# Minibinder design against a Nocardia DUF3558 family protein

Target, a DUF3558 family protein from unclassified Nocardia (possibly one domain): MITASHTRRRAMTILTAAATLIALVSGCTRNTDTATPPAPQWDPCTAFPEPAMQSIGMTDKSEEGTTGMRCSWSGPTGYRMDVWYHTNGADWKLGAEDITDATIGAYQGHTYHLTTQSHPYFCALQLQTRAANIVFEVTNSLHKDEDPCAVATRAATALEGYLPPVN

Starting binder: MKLEKMKKILEKLASNKPALEALKKADEFGQKRLAFLAKRDLRDEGHDVTFEDVAEAVATLAPVVEKTKDDPGVTPEDILELALEAINQ

Folding the sequences together gives this model.
């Protein structure tokens, strides 16, 4: 009589394990079927978690007519910061001045000013990635006390972990 | 967009020589970046324009700039007049 109880316990364990594996395989299959054409482009409006942006004092998020290409925030001292996703097919340093080498962790790039701007308190920090350039633009037209290149550099350093792959 | 608003945007763009030089070499992405930066400048000057308004003006100006880019006698004022003629058709 004791032997039959022992056998039932082993049989139940085996059957339970088999049922669990079937459910997990179904989930994986669905994920594979959705691995379709090119992954969604990196989007500056969704790439940075709200807590990360709040931690550096960014507010008033906006993408006005540039969905998937650009996002904008107000900074803690009243400057504006835009982040662009810029494909490598275009060299948009035309009209740039004071082009200076820049490094943010593993990312290589440049800071520059633009002569096309009517507001001289502008800096772009352009970082190279595998798929595109990421451009942090800071305009500080109302608060002339703060170097816009230093602002862009601090923001990019804080947000580096959310940028698309270097390579 | 109203014709008067388009004329004002074209006048502002054509008076910005660095913007005209950038437009000579811009692809579609470069035109959009130029339009956004120009929109920001215009709004800071008190003009009530949207990104779409300025993007339409840039799209009007770009073919004129392309046609005249190799003619050293063409001035920014000539480019503006040609663009204004294009929108009046």
């Amino acid at each position: 009589m004791i032997t039959a109880s022992h056998t039932r316990r082993r049989a139940m364990t085996i059957l339970t394990a088999a049922a669990t594996l079937i459910a997990l395989v179904s989930g994986c299959t669905r994920n594979t079927d959705t691995a379709t054409p090119p992954a969604p482009q990196w989007d500056p409006c969704t790439a940075f978690p709200e807590p990360a942006m709040q931690s550096i004092g960014m507010t008033d998020k906006s993408e006005e007519g540039t969905t998937g290409m650009r996002c904008s925030w107000s900074g803690p001292t009243g400057y504006r910061m835009d982040v662009w996703y810029h494909t490598n097919g275009a060299d948009w340093k035309l009209g740039a001045e004071d082009i200076t080498d820049a490094t943010i962790g593993a990312y290589q790039g440049h800071t520059y000013h633009l002569t096309t701007q009517s507001h001289p308190y502008f800096c772009a920090l352009q970082l190279q990635t595998r798929a595109a350039n990421i451009v942090f633009e800071v305009t500080n037209s109302l608060h002339k006390d703060e170097d816009p290149c230093a602002v862009a550099t601090r923001a990019a350093t804080a947000l580096e972990g959310y940028l698309p792959p270097v390579n | 967009m109203k014709l008067e608003k388009m004329k004002k945007i074209l006048e502002k763009l054509a008076s910005n020589k660095p913007a005209l030089e950038a437009l000579k070499k811009a692809d579609e992405f470069g035109q959009k970046r130029l339009a956004f930066l120009a929109k920001r400048d215009l709004r800071d000057e008190g003009h009530d324009v949207t990104f779409e308004d300025v993007a339409e003006a840039v799209a009007t100006l770009a073919p004129v700039v392309e046609k005249t880019k190799d003619d050293p006698g063409v001035t920014p004022e000539d480019i503006l007049e040609l663009a204004l003629e294009a929108i009046n058709q």

All structures and effects on binding described here are computed, not measured.

## 1. R33M, F36I, E45R

With R33M, F36I and E45R, predicted affinity is far lower, and the complex cannot be modelled reliably. In the starting binder, helix 3 offers Arg33 for a salt bridge to target Glu137 and hydrogen bonds to Tyr112 and the Trp92 backbone. Methionine cannot replace these. Binder Phe36 lies against target Arg70, Asp82 and Trp84, while binder Glu45 has no consistent partner.

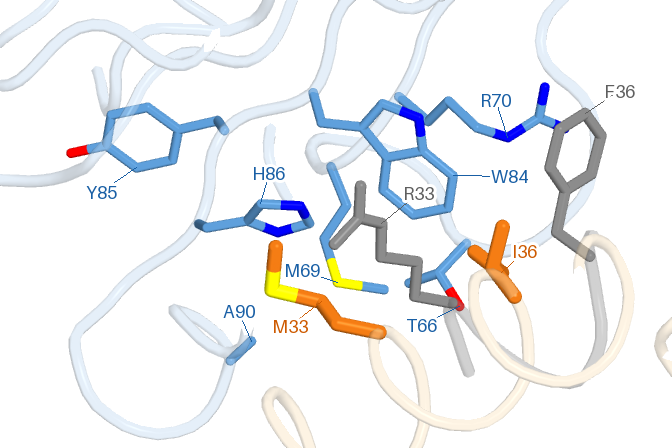
R33M and F36I near target Met69, Arg70 and Trp84, with old side chains gray, new ones orange and target residues blue. These views use one predicted model apiece and draw its polar contacts as dashes; a bond that most other predictions lack is treated as absent in the text.

## 2. N16Y, L37Y, F51Q

Combining N16Y, L37Y and F51Q lowers predicted affinity and leaves the pose uncertain. The original loop residue Asn16 hydrogen-bonds to the target's Thr116 backbone, Leu37 rests on target Gln117, and Phe51 in helix 4 covers target Gly65 and Thr66. Any of these changes could be responsible.

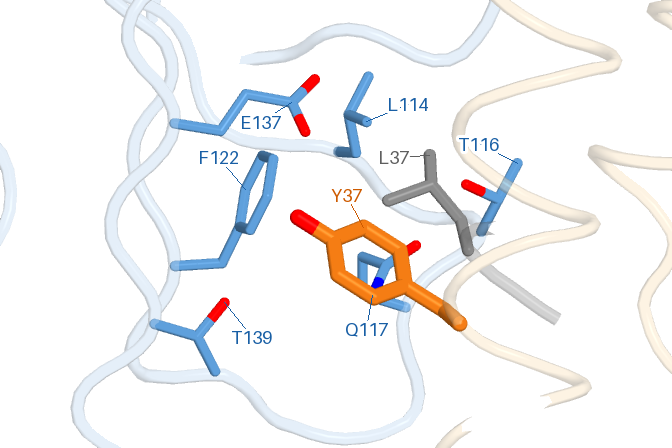
L37Y overlaid on the earlier pose, near target Thr116, Gln117 and Phe122.

## 3. L37V

L37V alone has a negative predicted effect, with no dependable pose. Valine is shorter than leucine and less comfortable in a helix, so it may not reach target Gln117 as well.

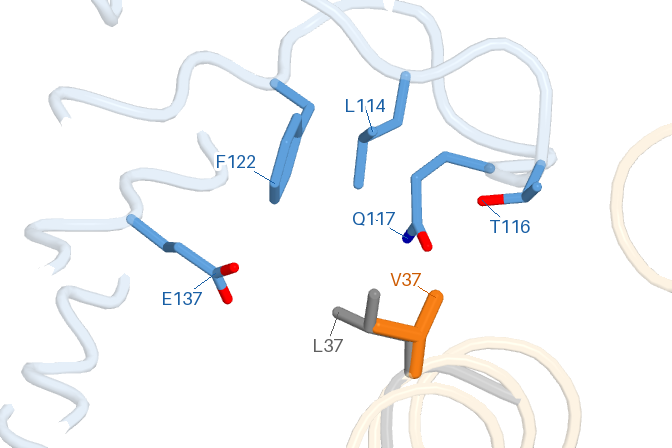
L37V overlaid on the earlier pose, near target Leu114, Gln117 and Phe122.

## 4. F29W, R33Q, K39S

Predicted affinity is lower for F29W, R33Q and K39S, and the binder's placement is unresolved. Tryptophan adds bulk where binder Phe29 fits against target Met69, Tyr85, His86 and Trp92. The other changes remove the charges that pair with target Glu137 and Glu64.

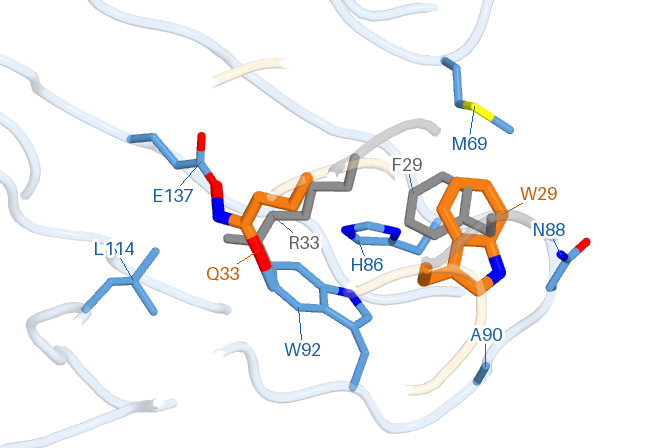
R33Q and F29W near target Met69, His86, Trp92 and Glu137.

## 5. P18R, K39L, R40L

P18R, K39L and R40L have a strongly negative predicted effect and yield no reliable complex. Binder Pro18, in helix 2, normally sits on target Thr115 and Thr116. Leucines cannot reproduce the salt bridges from binder Lys39 and Arg40 to target Glu64 and Asp82, or Arg40's hydrogen bond to target Thr139.

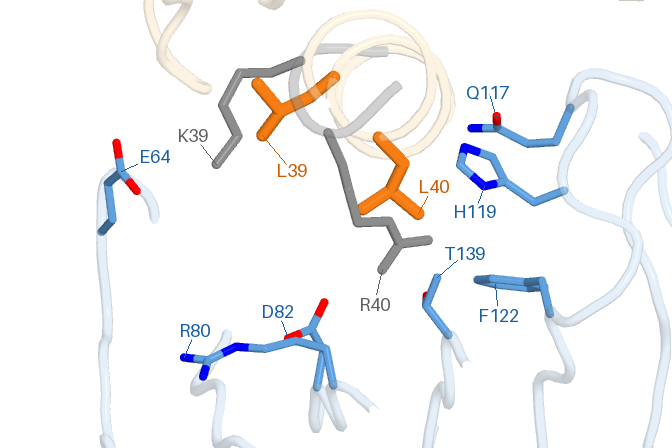
R40L and K39L near target Glu64, Arg80, Asp82 and Thr139.

## 6. R33F

With only R33F, predicted affinity falls sharply and the pose is uncertain. A ring might seem suited to target Trp84 and Trp92, which binder Arg33 lies against, but it offers no charge to target Glu137 and no hydrogen bond to Tyr112.

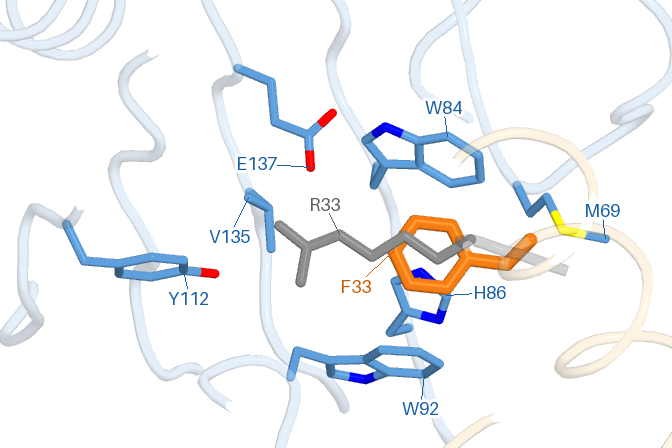
R33F near target Trp84, Trp92, Tyr112 and Glu137.

## 7. R33I

R33I also gives much lower predicted affinity, without a trustworthy pose. Since aromatic and aliphatic replacements both fare badly, the site probably needs arginine's charged tip as well as its long stem.

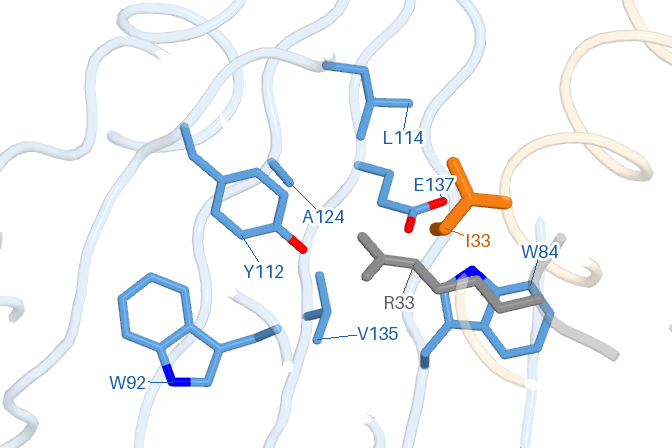
R33I near target Trp84, Tyr112, Leu114 and Glu137.

## 8. F29L, K39S, R40K

The predicted effect of F29L, K39S and R40K is large and negative, with no clear binding mode. Leucine offers less surface to target Met69 and His86, and serine cannot form the salt bridge to target Glu64. Lysine keeps its charge but lacks arginine's broad hydrogen-bonding head.

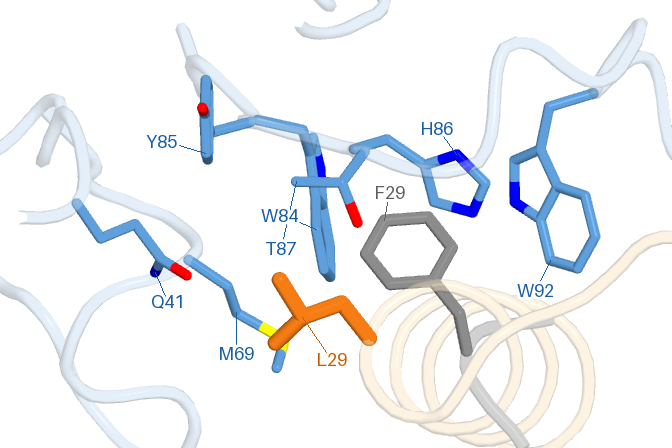
F29L near target Met69, His86 and Trp92.

## 9. G30M

G30M makes predicted affinity far higher, and this variant becomes the working design. Binder Gly30, in helix 3, only grazes target Trp92, whereas methionine packs against both Ala90 and Trp92. Added nonpolar contact and a residue better suited to a helix are plausible reasons.

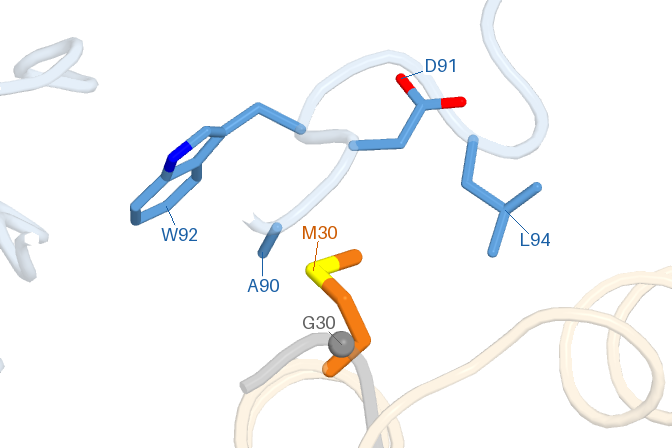
G30M near target Ala90, Trp92 and Leu94.

## 10. A22G, F36L, K39Y

Against the working design, A22G, F36L and K39Y give far lower predicted affinity. Binder Leu36 keeps target Arg70 and Trp84 but loses Asp82, and binder Tyr39 gives up the salt bridge to target Glu64. Glycine may loosen helix 2: nearby, binder Lys25 leaves target Leu94, and binder Asn16 loses its bond to the Thr116 backbone.

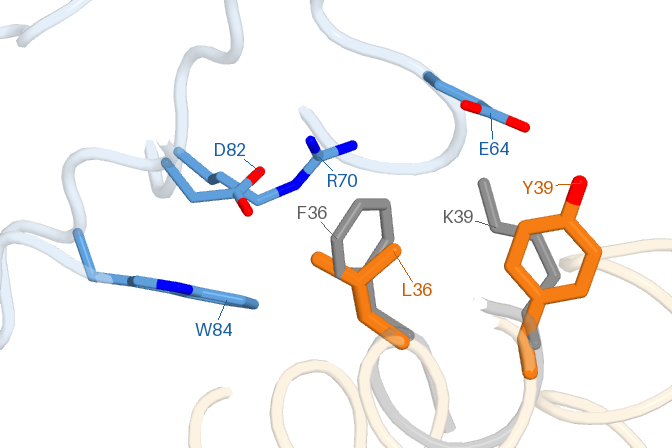
F36L and K39Y near target Glu64, Arg70, Asp82 and Trp84.

## 11. F36A, K39Q, R40Y

Predicted affinity is higher with F36A, K39Q and R40Y, and all are carried forward. Binder Arg40 pairs with target Asp82 but sits close to the like-charged Arg80. Tyrosine removes that repulsion, packs against target Arg80, Asp82 and Thr139, and hydrogen-bonds to Arg70, Ser72 and Asp82.

Binder Ala36 and Gln39 make only light contact, and the salt bridge to target Glu64 disappears. The smaller Ala36 may make room for tyrosine one turn away, but no change can be credited alone.

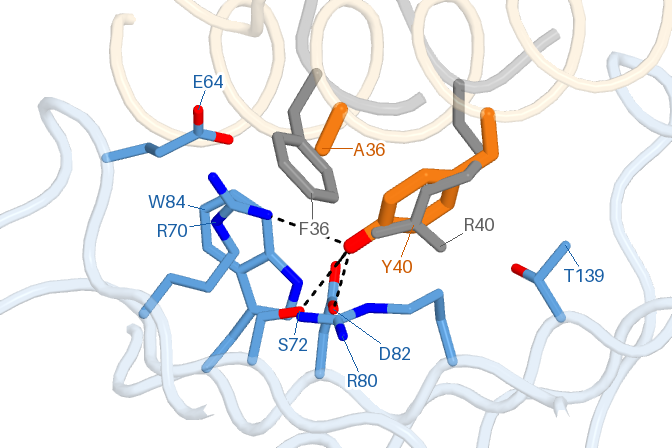
R40Y and F36A near target Arg70, Ser72, Arg80, Asp82 and Trp84.

## 12. P18A, K32E, Q39E

Together, P18A, K32E and Q39E have a negative predicted effect. Binder Ala18 keeps proline's contacts. Binder Glu32, in helix 3, gains hydrogen bonds to target Thr66 and Thr67 but loses Met69 and the bond to the Gly65 backbone. Binder Glu39 puts a negative charge beside target Glu64, a likely penalty.

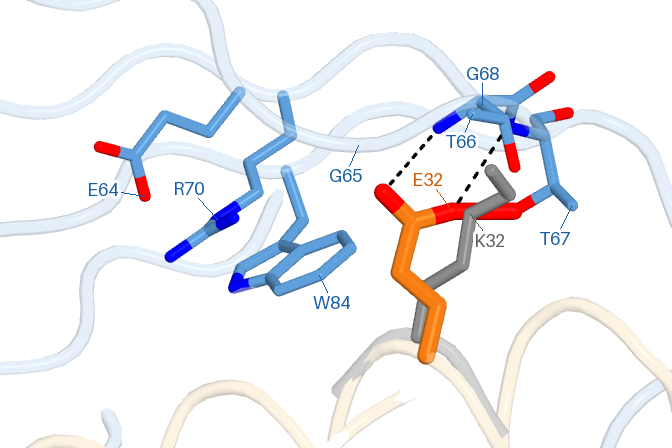
K32E near target Gly65, Thr66, Thr67 and Trp84.

## 13. A86V

A86V leaves predicted affinity essentially unchanged and is not kept. Neither side chain at this helix 5 position makes lasting contact with the target.

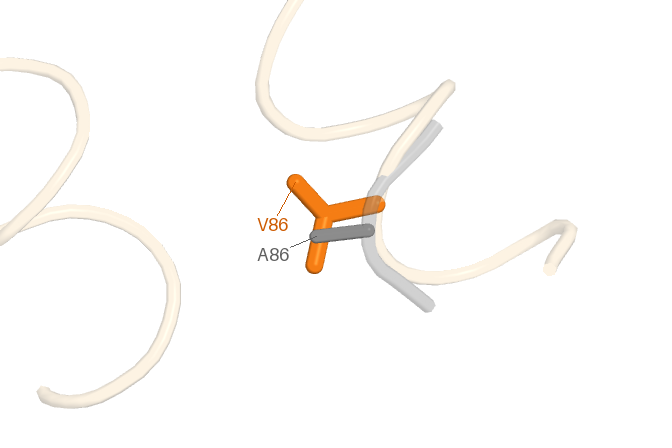
A86V, with no target residue close enough to draw.

## 14. R33Q, Q39K, Y40R

For R33Q, Q39K and Y40R, predicted affinity is much lower and no reliable pose emerges. The variant restores the binder's original Lys39 and Arg40 but removes the charge facing target Glu137. That loss fits the earlier results at position 33, though losing binder Tyr40 may contribute.

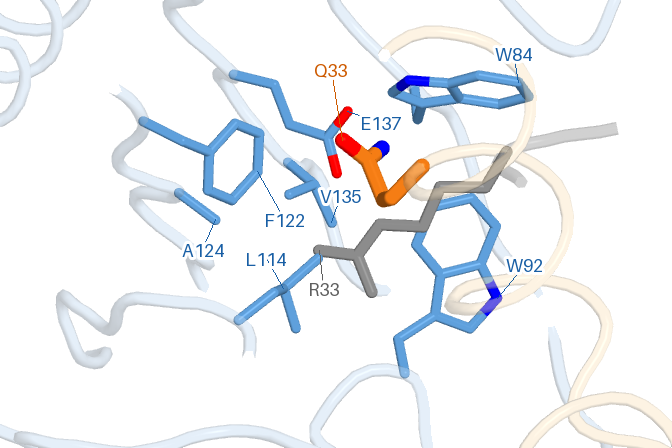
R33Q overlaid on the earlier pose, near target Trp84, Trp92 and Glu137.

## 15. K25D

The predicted effect of K25D is negative. Binder Lys25, in helix 2, lies against target Leu94, presumably through its nonpolar stem. The short, charged aspartate loses this contact.

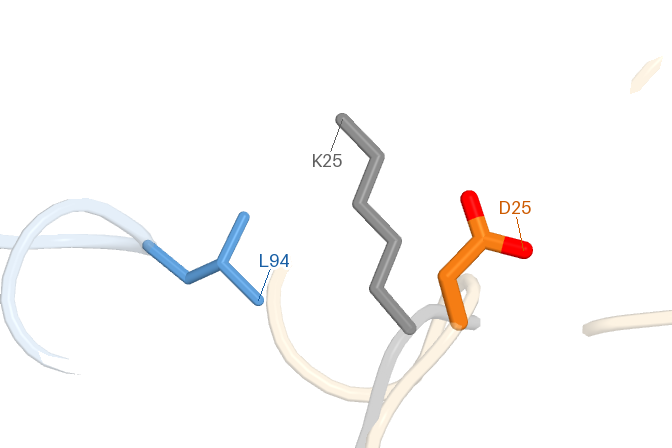
K25D near target Leu94.

## 16. M30G

Reverting with M30G leaves predicted affinity about the same, and the working design keeps methionine. In this background, binder Met30 only brushes target Trp92 and Leu94, so glycine gives up little. Methionine's benefit appears to depend on the rest of the interface.

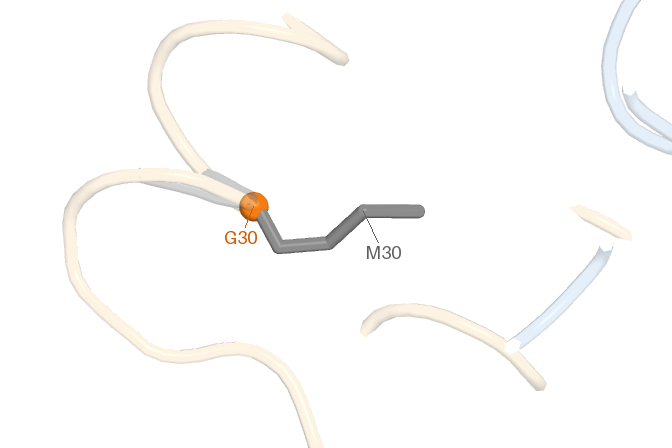
M30G, with the old binder overlaid on the new pose and no target residue close enough to draw.

## 17. A22V

A22V raises predicted affinity and is kept. Binder Ala22 scarcely reaches target Leu94, while the larger valine packs against it, probably improving nonpolar burial. Binder Met30 also settles onto Leu94, and binder Phe29 and Arg33 gain target Trp84 and Leu114, respectively. The gain comes despite lost hydrogen bonds to target Ser72 and the Trp92 backbone.

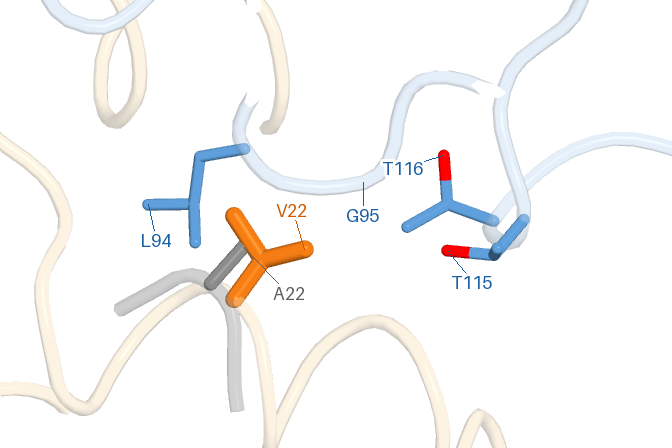
A22V near target Leu94, Gly95, Thr115 and Thr116.

## The resulting design

The best design carries A22V, G30M, F36A, K39Q and R40Y. Its predicted affinity is far higher than the starting binder's, and its interface is modelled with confidence.

Final binder: MKLEKMKKILEKLASNKPALEVLKKADEFMQKRLAALAQYDLRDEGHDVTFEDVAEAVATLAPVVEKTKDDPGVTPEDILELALEAINQ

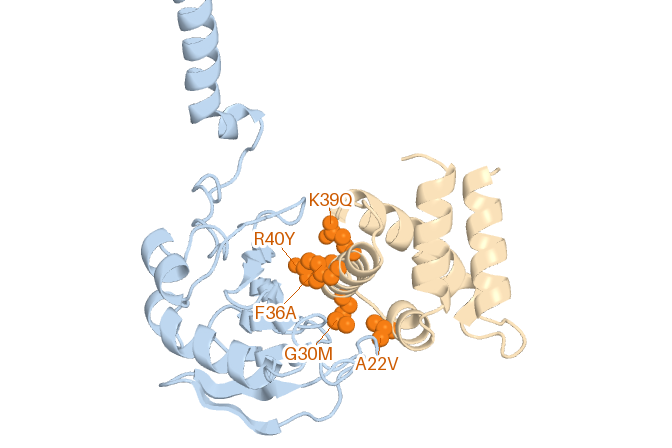
The whole final complex, with the target pale blue, the binder pale orange and side chains that differ from the start as orange spheres.

## What this target wants

The predictions favor a binder whose helix 3 carries most of the interface. The clearest preference is for Arg33, which packs against target Trp84 and bonds to Tyr112 and Glu137. Every variant replacing it has lower predicted affinity.

Nonpolar surface is favored around target Leu94, supplied by binder Val22, the stem of Lys25 and Met30, whose value depends on context. Binder Leu37 is preferred over valine beside target Gln117. Binder Phe29 covers target Met69, Trp84 and His86, and Phe51 covers the target's Glu64–Thr66 loop, though neither is tested alone. At target Arg70, Arg80 and Asp82, the favored combination is a neutral, hydrogen-bonding Tyr40 on the binder, together with a small Ala36 and a polar Gln39.

The predictions argue against an uncharged residue at binder position 33, a shorter side chain at 37 and aspartate at 25. More tentatively, they disfavor glycine at 22 and an acidic residue at 39, next to target Glu64.